The binder covers a mostly helical surface near the C-terminus of a flagellar brake protein from a Lachnospiraceae bacterium. One face of a target helix offers a mix of hydrophobic and charged side chains, with loops on either side. The binder, a 79-residue minibinder, meets it mainly through its first and third helices. All structures and outcomes here are computed predictions, and none has been confirmed by experiment.

Target sequence: MDERIQVGDKLELKKIEKRLYADAEDKIYVSQVLDESDRGNLLVSMPIQGGHVIPLGMDQEFVATFYTKAGLLSCKVIVTGRYKKGSLFLLEIRLKGALEKIQRREFYRLDCRMEMQYRLVDDEEQKYIEDGQAYNPDELEIEWKKGIMLDLSGGGIRFVSPSKEEKGALMEIRFDMELDGVSEVVYALARVLLSVQNANNNQIYEQRVQFYRMDQALQERIIHYIFQTQRRNRMKELGLE

Starting binder sequence: GLTPAEASQRADNIVFNVVKDVVRRREEITRRELVERAARAVQREFPGVPPDLVRAVAEELVDLSLEAFGPGETANVRN

Backbone model:
Amino acid sequence: MDERIQVGDKLELKKIEKRLYADAEDKIYVSQVLDESDRGNLLVSMPIQGGHVIPLGMDQEFVATFYTKAGLLSCKVIVTGRYKKGSLFLLEIRLKGALEKIQRREFYRLDCRMEMQYRLVDDEEQKYIEDGQAYNPDELEIEWKKGIMLDLSGGGIRFVSPSKEEKGALMEIRFDMELDGVSEVVYALARVLLSVQNANNNQIYEQRVQFYRMDQALQERIIHYIFQTQRRNRMKELGLE
Amino acid sequence: GLTPAEASQRADNIVFNVVKDVVRRREEITRRELVERAARAVQREFPGVPPDLVRAVAEELVDLSLEAFGPGETANVRN
Repeated sequence: MDERIQVGDKLELKKIEKRLYADAEDKIYVSQVLDESDRGNLLVSMPIQGGHVIPLGMDQEFVATFYTKAGLLSCKVIVTGRYKKGSLFLLEIRLKGALEKIQRREFYRLDCRMEMQYRLVDDEEQKYIEDGQAYNPDELEIEWKKGIMLDLSGGGIRFVSPSKEEKGALMEIRFDMELDGVSEVVYALARVLLSVQNANNNQIYEQRVQFYRMDQALQERIIHYIFQTQRRNRMKELGLE
Repeated sequence: GLTPAEASQRADNIVFNVVKDVVRRREEITRRELVERAARAVQREFPGVPPDLVRAVAEELVDLSLEAFGPGETANVRN
């Protein structure tokens, strides 16, 4: 067992899959390090969700994230055994490679319902952007698609639209934002992390996108907007508005 | 003179900017120290307000600001 992992450390298991359609977001299973096996693998608890043990399958692969005193450590793992010891269900996993220290940058997500628009950025334009060059497509030929933003953070947005967009696609988004009584149209590049079909309406797609090459000053204004909106919402809840 | 709403927005922005500067510089600081710094900044702009009220307001606004940035951006602010 790696010296940085200790008995009692919590871990998350995220199944390794490529899914672009139809399914919900990837599930994260929570477990805990219990022991080391004679083979040098880890023995962890079988995940529990909704009061039920969730038996993970033999030979299934996951990305494991361990919460340790040394920080967040991540590695691919494979299930090598399942055991029962009394009333306790155990999972044996083998690390597939070295543990890598990761930084999890989580932004607060503001729930909202805001009109937005977006356009796809093709490979030629992306290359200009990455080289730091100006790219001016003919604006009369730009097709802006419509969507509804459902949450906003300093790191990205979640929105719904009638179009399915491919994972990894680059887009430019725009939306109106008011900060300190000053309105601006925010323009930001973003890359699709996840696109799923809505379970209740198969003509609607939910896209989660991550900002790409976000300007720091713009990011700070977005976070400032989130702060002011939180402030306003708190005052409304307390009846002070 | 400032209306109460304008004063509140000014205090909000003062505290947000104090937290933003700490985040931008990645300054190692405790939450208590950050609240004290924010309270001093608010007090300078509103010298007639009781210090205990300024500190209570600053503490609430610091917590809201840290929440808006998120734990990844505020890792250097310790409990």

Residues numbered above 100 belong to the target, and all others to the binder. Each variant is made from the current lead, which at first is the starting design, and is compared with it.

What does P4I do? Pro4, near the start of the binder's first helix, has no lasting contact with the target.

Result: Predicted binding is weaker, and the starting design remains the lead. Ile4 makes no lasting contact either, so the interface offers no explanation. Proline often suits a helix's first turn, and the cost may lie within the binder.

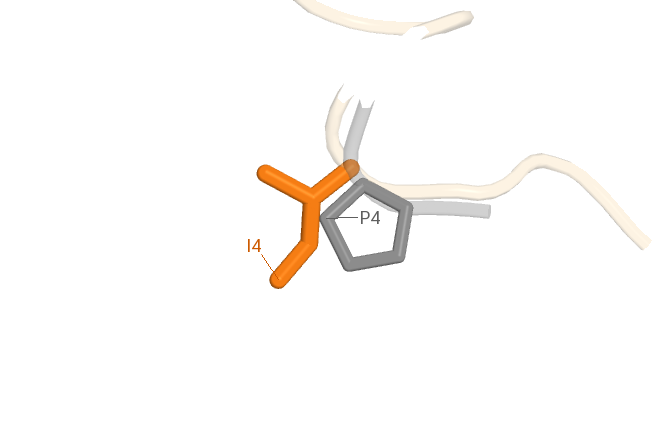
P4I, with no target residue near enough to draw; close-ups show the old side chain in gray, the new in orange and target residues in blue. The close-ups each come from a single predicted structure, whose polar contacts are dashed; only those that persist from model to model count as bonds in the text.

How does N13K fare? Asn13, in the first helix, hydrogen-bonds to the target's Asp180, His224 and Gln228.

Result: The variant scores far below the lead. Lys13 forms a salt bridge with Asp180, but the bonds to His224 and Gln228 disappear, as does Gln9's bond to Asp180. Leu64 gains contact with Arg231. A short amide that both donates and accepts hydrogen bonds probably fits this site better than a long, charged donor.

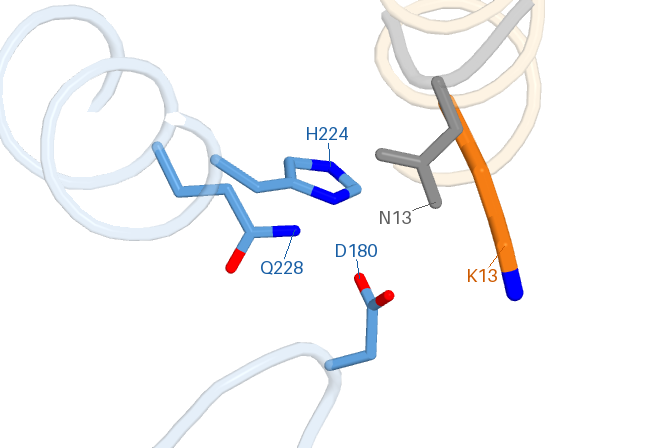
N13K beside the target's Asp180, His224 and Gln228.

What follows from D12G? Asp12, also in the first helix, lies against Phe227 and Arg231 and forms a salt bridge with the arginine.

Result: Predicted binding is stronger, and this variant becomes the current lead. Gly12 only grazes Phe227, Gln228 and Arg231, but other residues gain: Ser8 meets Met235, Leu64 meets Arg231, and a hydrogen bond involving backbone links Gln9 to Gln228. Removing the side chain may let the helices settle closer, while sparing a carboxylate from burial beside an aromatic ring.

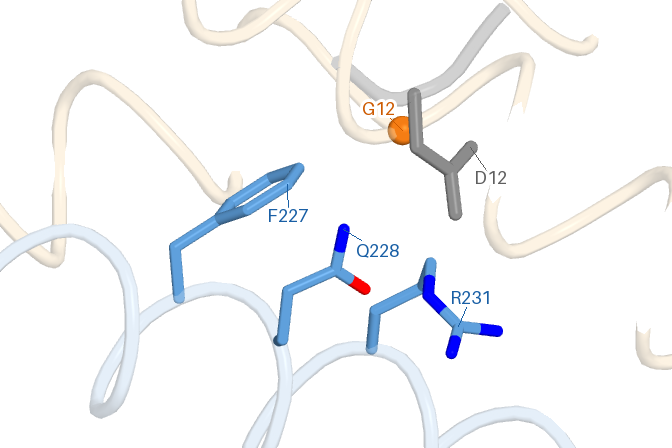
D12G with the target's Phe227, Gln228 and Arg231.

Does G72S change anything? Gly72, in the loop after the binder's third helix, only brushes Arg104 and Glu106.

Result: The mutation is predicted to be harmless but brings no gain, so the lead stays. Ser72 just reaches Glu106, suggesting that this peripheral spot has room for a small side chain and little use for it.

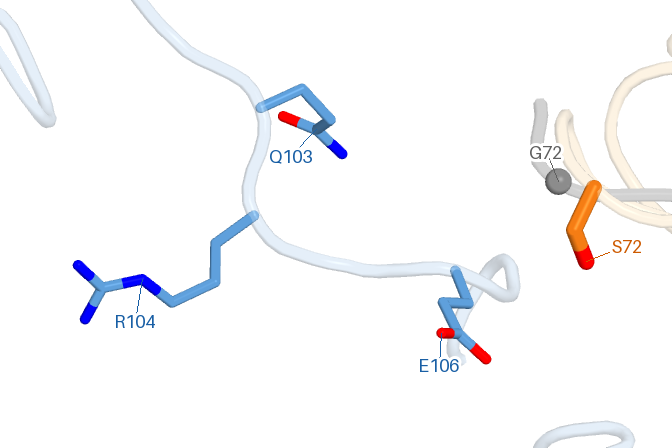
G72S near the target's Gln103, Arg104 and Glu106.

What happens with Q9N? Gln9, in the first helix, hydrogen-bonds to Asp180 and has the backbone-mediated bond to Gln228.

Result: The variant scores about level with the lead and is not adopted. Asn9 keeps both interactions and adds hydrogen bonding to Gln228 and Arg231. Either amide seems to serve, and extra bonds at a polar edge may only replace bonds to water.

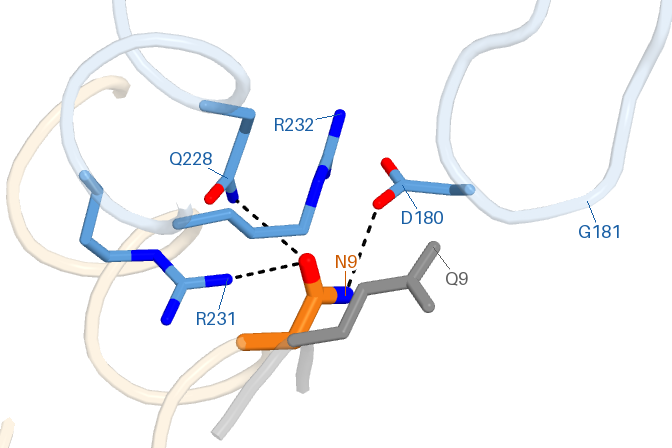
Q9N among the target's Asp180, Gly181, Gln228, Arg231 and Arg232.

How do N13V and A68M fare together? Asn13 bonds to Asp180, His224 and Gln228, while Ala68, in the third helix, rests on Phe227.

Result: Predicted binding is much weaker, and the binder cannot be placed with confidence. Valine's side chain cannot form hydrogen bonds, and methionine may be too long for alanine's space. Either change, or both, could be responsible.

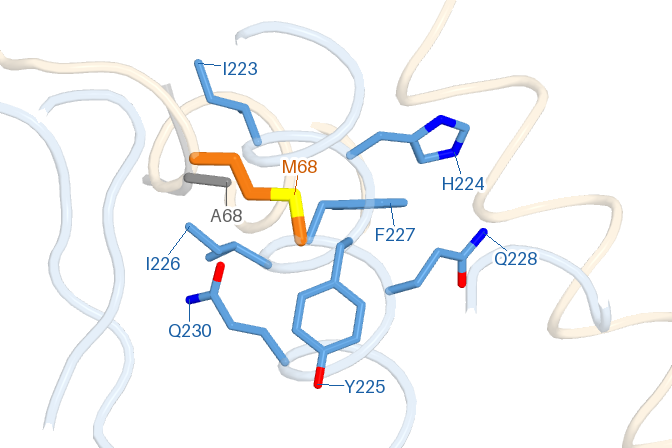
A68M, overlaid on the lead's pose, beside target residues Ile223 through Gln228 and Gln230.

What if N13V is paired with S8T? Ser8, in the first helix, hydrogen-bonds to Arg231 and touches Met235, and Asn13 has the polar partners just described.

Result: This pair scores far below the lead, with no reliable bound arrangement. Threonine keeps the hydroxyl but adds a methyl branch that could crowd Arg231. Valine's inability to replace asparagine's bonds is a plausible cause shared with the previous variant, though N13V is never tested alone.

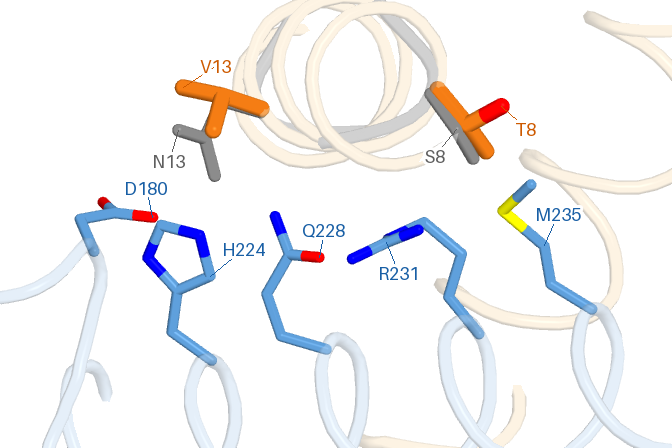
S8T and N13V, overlaid on the lead's pose, with the target's Asp180, His224, Gln228, Arg231 and Met235.

What is the effect of S65N with P71E? Ser65, in the third helix, sits against Phe227, and Pro71, in the following loop, lightly touches Glu106.

Result: The combination is predicted to be very harmful, and no trustworthy complex emerges. Asparagine may be too bulky beside the ring, while glutamate could loosen the loop and repel Glu106. Their effects cannot be separated.

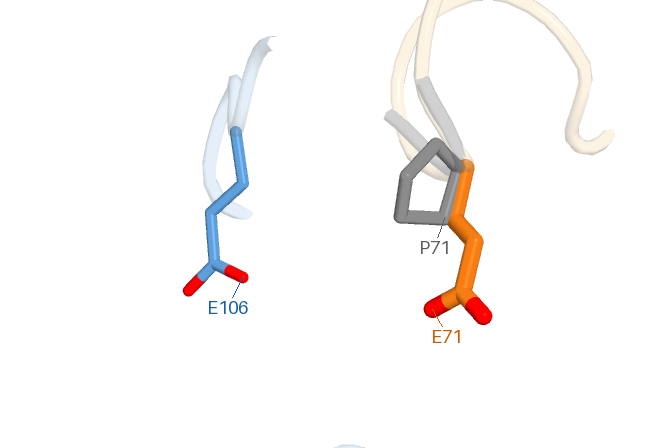
P71E, overlaid on the lead's pose, near the target's Glu106.

How does the binder respond to K20Y and E67R? Lys20, in the first helix, lies along Glu220. Glu67, in the third, contacts Tyr108 and hydrogen-bonds to Gln230.

Result: Predicted binding is far weaker, and the binder's position is uncertain. Tyr20 removes a positive charge beside Glu220, and Arg67 introduces one near Arg234. Both look electrostatically unfavorable, but neither can be singled out.

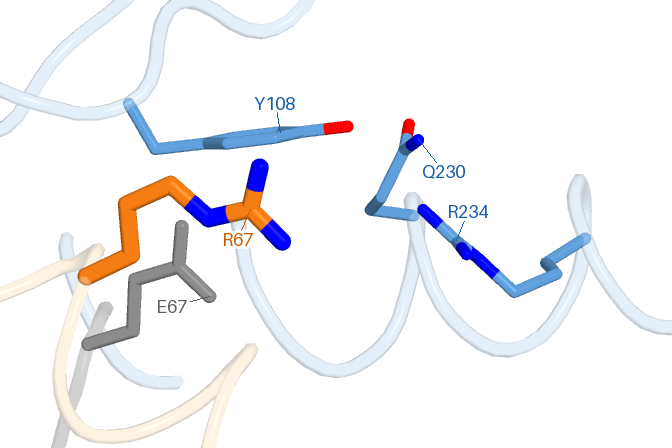
E67R with the target's Tyr108, Gln230 and Arg234.

What comes of A5H with R26H? Ala5, early in the first helix, grazes Arg231, while Arg26, in a binder loop, has no persistent target contact in the lead.

Result: The variant scores far below the lead. His5 only skims Arg231, Arg232 and Glu241, His26 makes no steady contact, and Ser8 loses touch with Met235. These small shifts do not account for so large a drop.

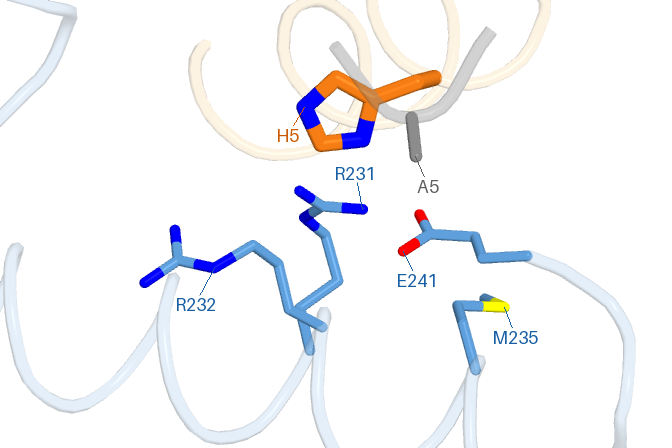
A5H near the target's Arg231, Arg232, Met235 and Glu241.

What does S8F do on its own? Ser8 offers a hydrogen bond to Arg231 and lies against Met235.

Result: The mutation is predicted to be very harmful, leaving no dependable picture of the complex. Phenylalanine lacks the hydroxyl and is much larger, so it probably both loses the bond and holds the helix away. Crowding would also fit the earlier variant containing Thr8.

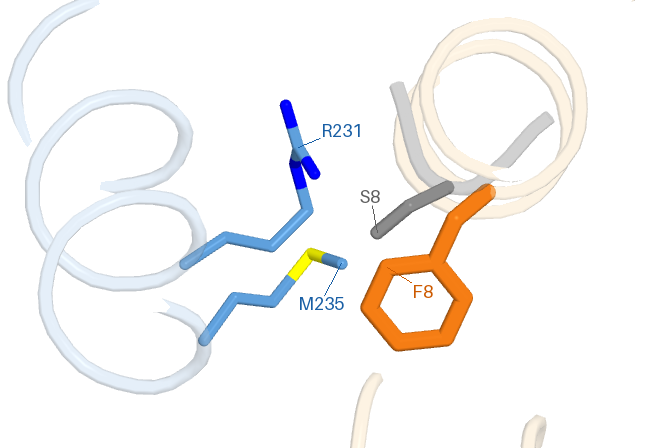
S8F beside the target's Arg231 and Met235.

How do F16L and F69W work out? Phe16, in the first helix, nestles against Ile223, His224 and Phe227, and Phe69, in the third, contacts Ile223.

Result: Predicted binding is much weaker. Leu16 keeps His224 and Phe227 but loses Ile223, while Trp69 touches Ile223 and Glu220. Ser8 gains a backbone-mediated bond to Arg231, Gln9 leans on Asp180 and Arg24 reaches Gln216. However, Ser8 leaves Met235, and the bonds from Gln9 and Asn13 to Gln228 vanish. Reshaping the hydrophobic center seems to shift the first helix, though the fault could lie with either mutation.

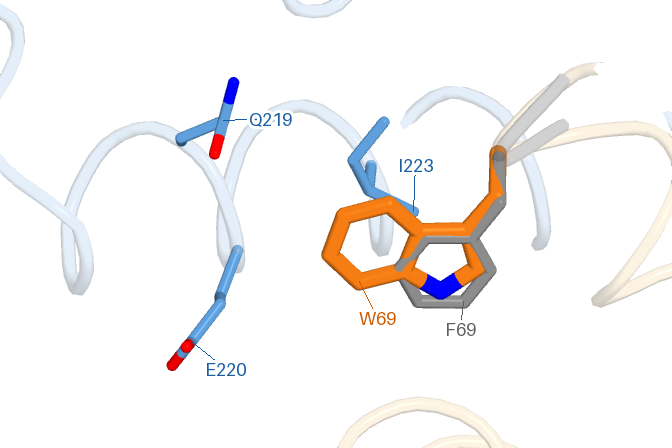
F69W with the target's Gln219, Glu220 and Ile223.

What happens with E73D? Glu73, in the loop after the third helix, forms a salt bridge with Arg105 and rests against Phe107.

Result: Predicted binding is essentially unchanged, and the lead stands. The shorter Asp73 loses the salt bridge and hardly reaches Phe107, which suggests that the charge pair contributes little.

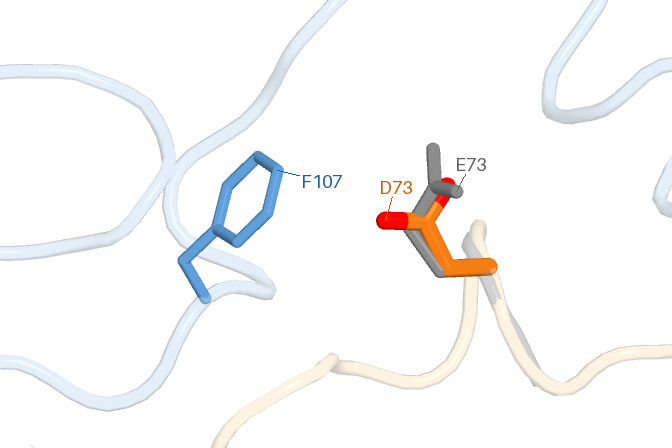
E73D beside the target's Phe107, with the lead overlaid on the variant's pose.

What is the effect of A68W? The methyl group of Ala68 sits directly on Phe227.

Result: The variant scores far below the lead and has no well-defined binding position. Tryptophan is hydrophobic, but there is probably no room for its rings between the helices. That reading also fits the earlier variant containing Met68.

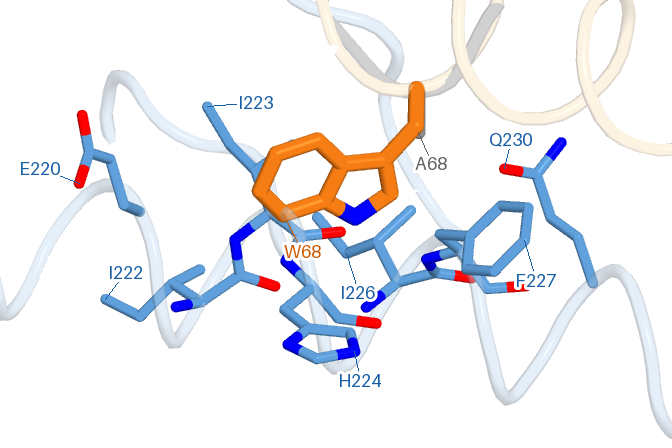
A68W, overlaid on the lead's pose, among the target's Glu220, Ile222, Ile223, His224, Ile226, Phe227 and Gln230.

How do K20M and R24H fare? Both positions face Glu220 from the first helix, with Lys20 lying against it and Arg24 forming a salt bridge.

Result: The pair is predicted to be very harmful. Met20 still touches Glu220, and His24 both touches it and hydrogen-bonds to it, but the salt bridge is gone. Losing positive charge here is the likely cause, although each position's share is unknown.

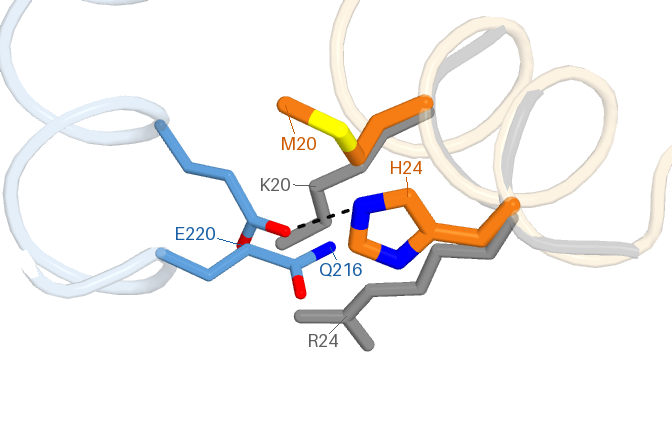
K20M and R24H near the target's Gln216 and Glu220, with the lead overlaid on the variant's pose.

What follows from L64I with E73M? Leu64, in the third helix, contacts Phe227 and Arg231, while Glu73 pairs with Arg105 and touches Phe107.

Result: Predicted binding is stronger, and the variant becomes the current lead. Ile64 stays on Phe227 and trades Arg231 for Gln230 and Arg234. Met73 gives up the salt bridge, which E73D suggests is dispensable, and spans Phe107 and Ile223. Better hydrophobic packing is a plausible reason, but neither mutation can take the credit alone.

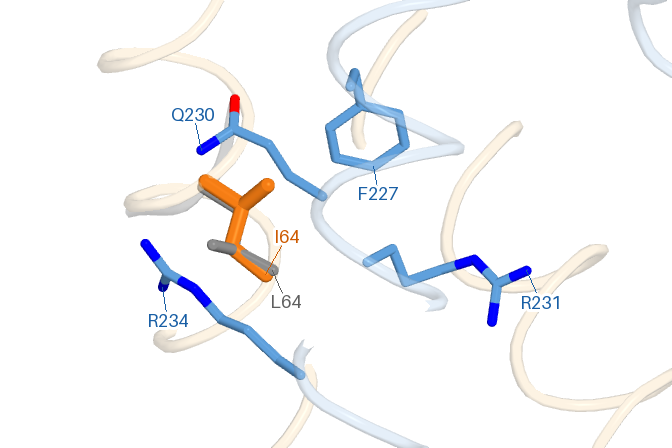
L64I with the target's Phe227, Gln230, Arg231 and Arg234.

That variant is the best design overall. It carries D12G, L64I and E73M, scores far above the starting design, and has a confidently predicted interface.

Final binder sequence: GLTPAEASQRAGNIVFNVVKDVVRRREEITRRELVERAARAVQREFPGVPPDLVRAVAEELVDISLEAFGPGMTANVRN

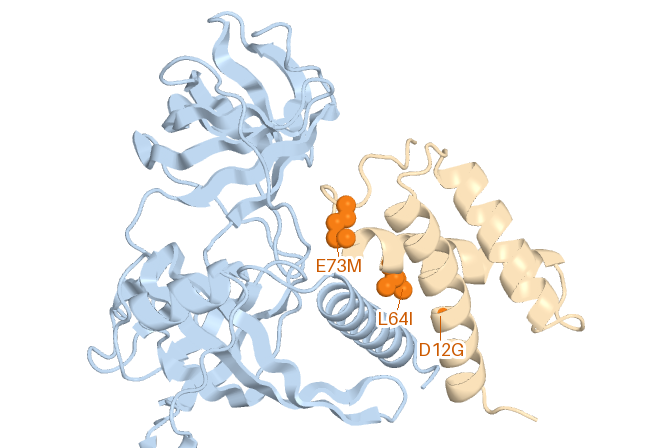
The final complex, with the target in pale blue, the binder in pale orange and the side chains that differ from the start as orange spheres.

The predictions favor a binder that fits closely around the target's Phe227 and Ile223. In the best design, Phe16, Leu61, Ile64 and Phe69 supply hydrophobic packing, and Met73 extends it to Phe107. Small residues appear to suit the tight spots: glycine at position 12, serine at 8 and 65, and alanine at 68.

Around that center, the predictions favor asparagine at 13 for Asp180, His224 and Gln228, either amide at 9, and positive charge at 20 and 24 facing Glu220. Glu60 and Glu67 complement Arg234 in the final model, though neither is tested alone. The changes to avoid are bulk at 8 or 68, loss of Asn13's hydrogen bonds, and joint replacement of the basic residues at 20 and 24 or the phenylalanines at 16 and 69. A salt bridge is no guarantee of stronger predicted binding, since the best design gives up those at 12 and 73.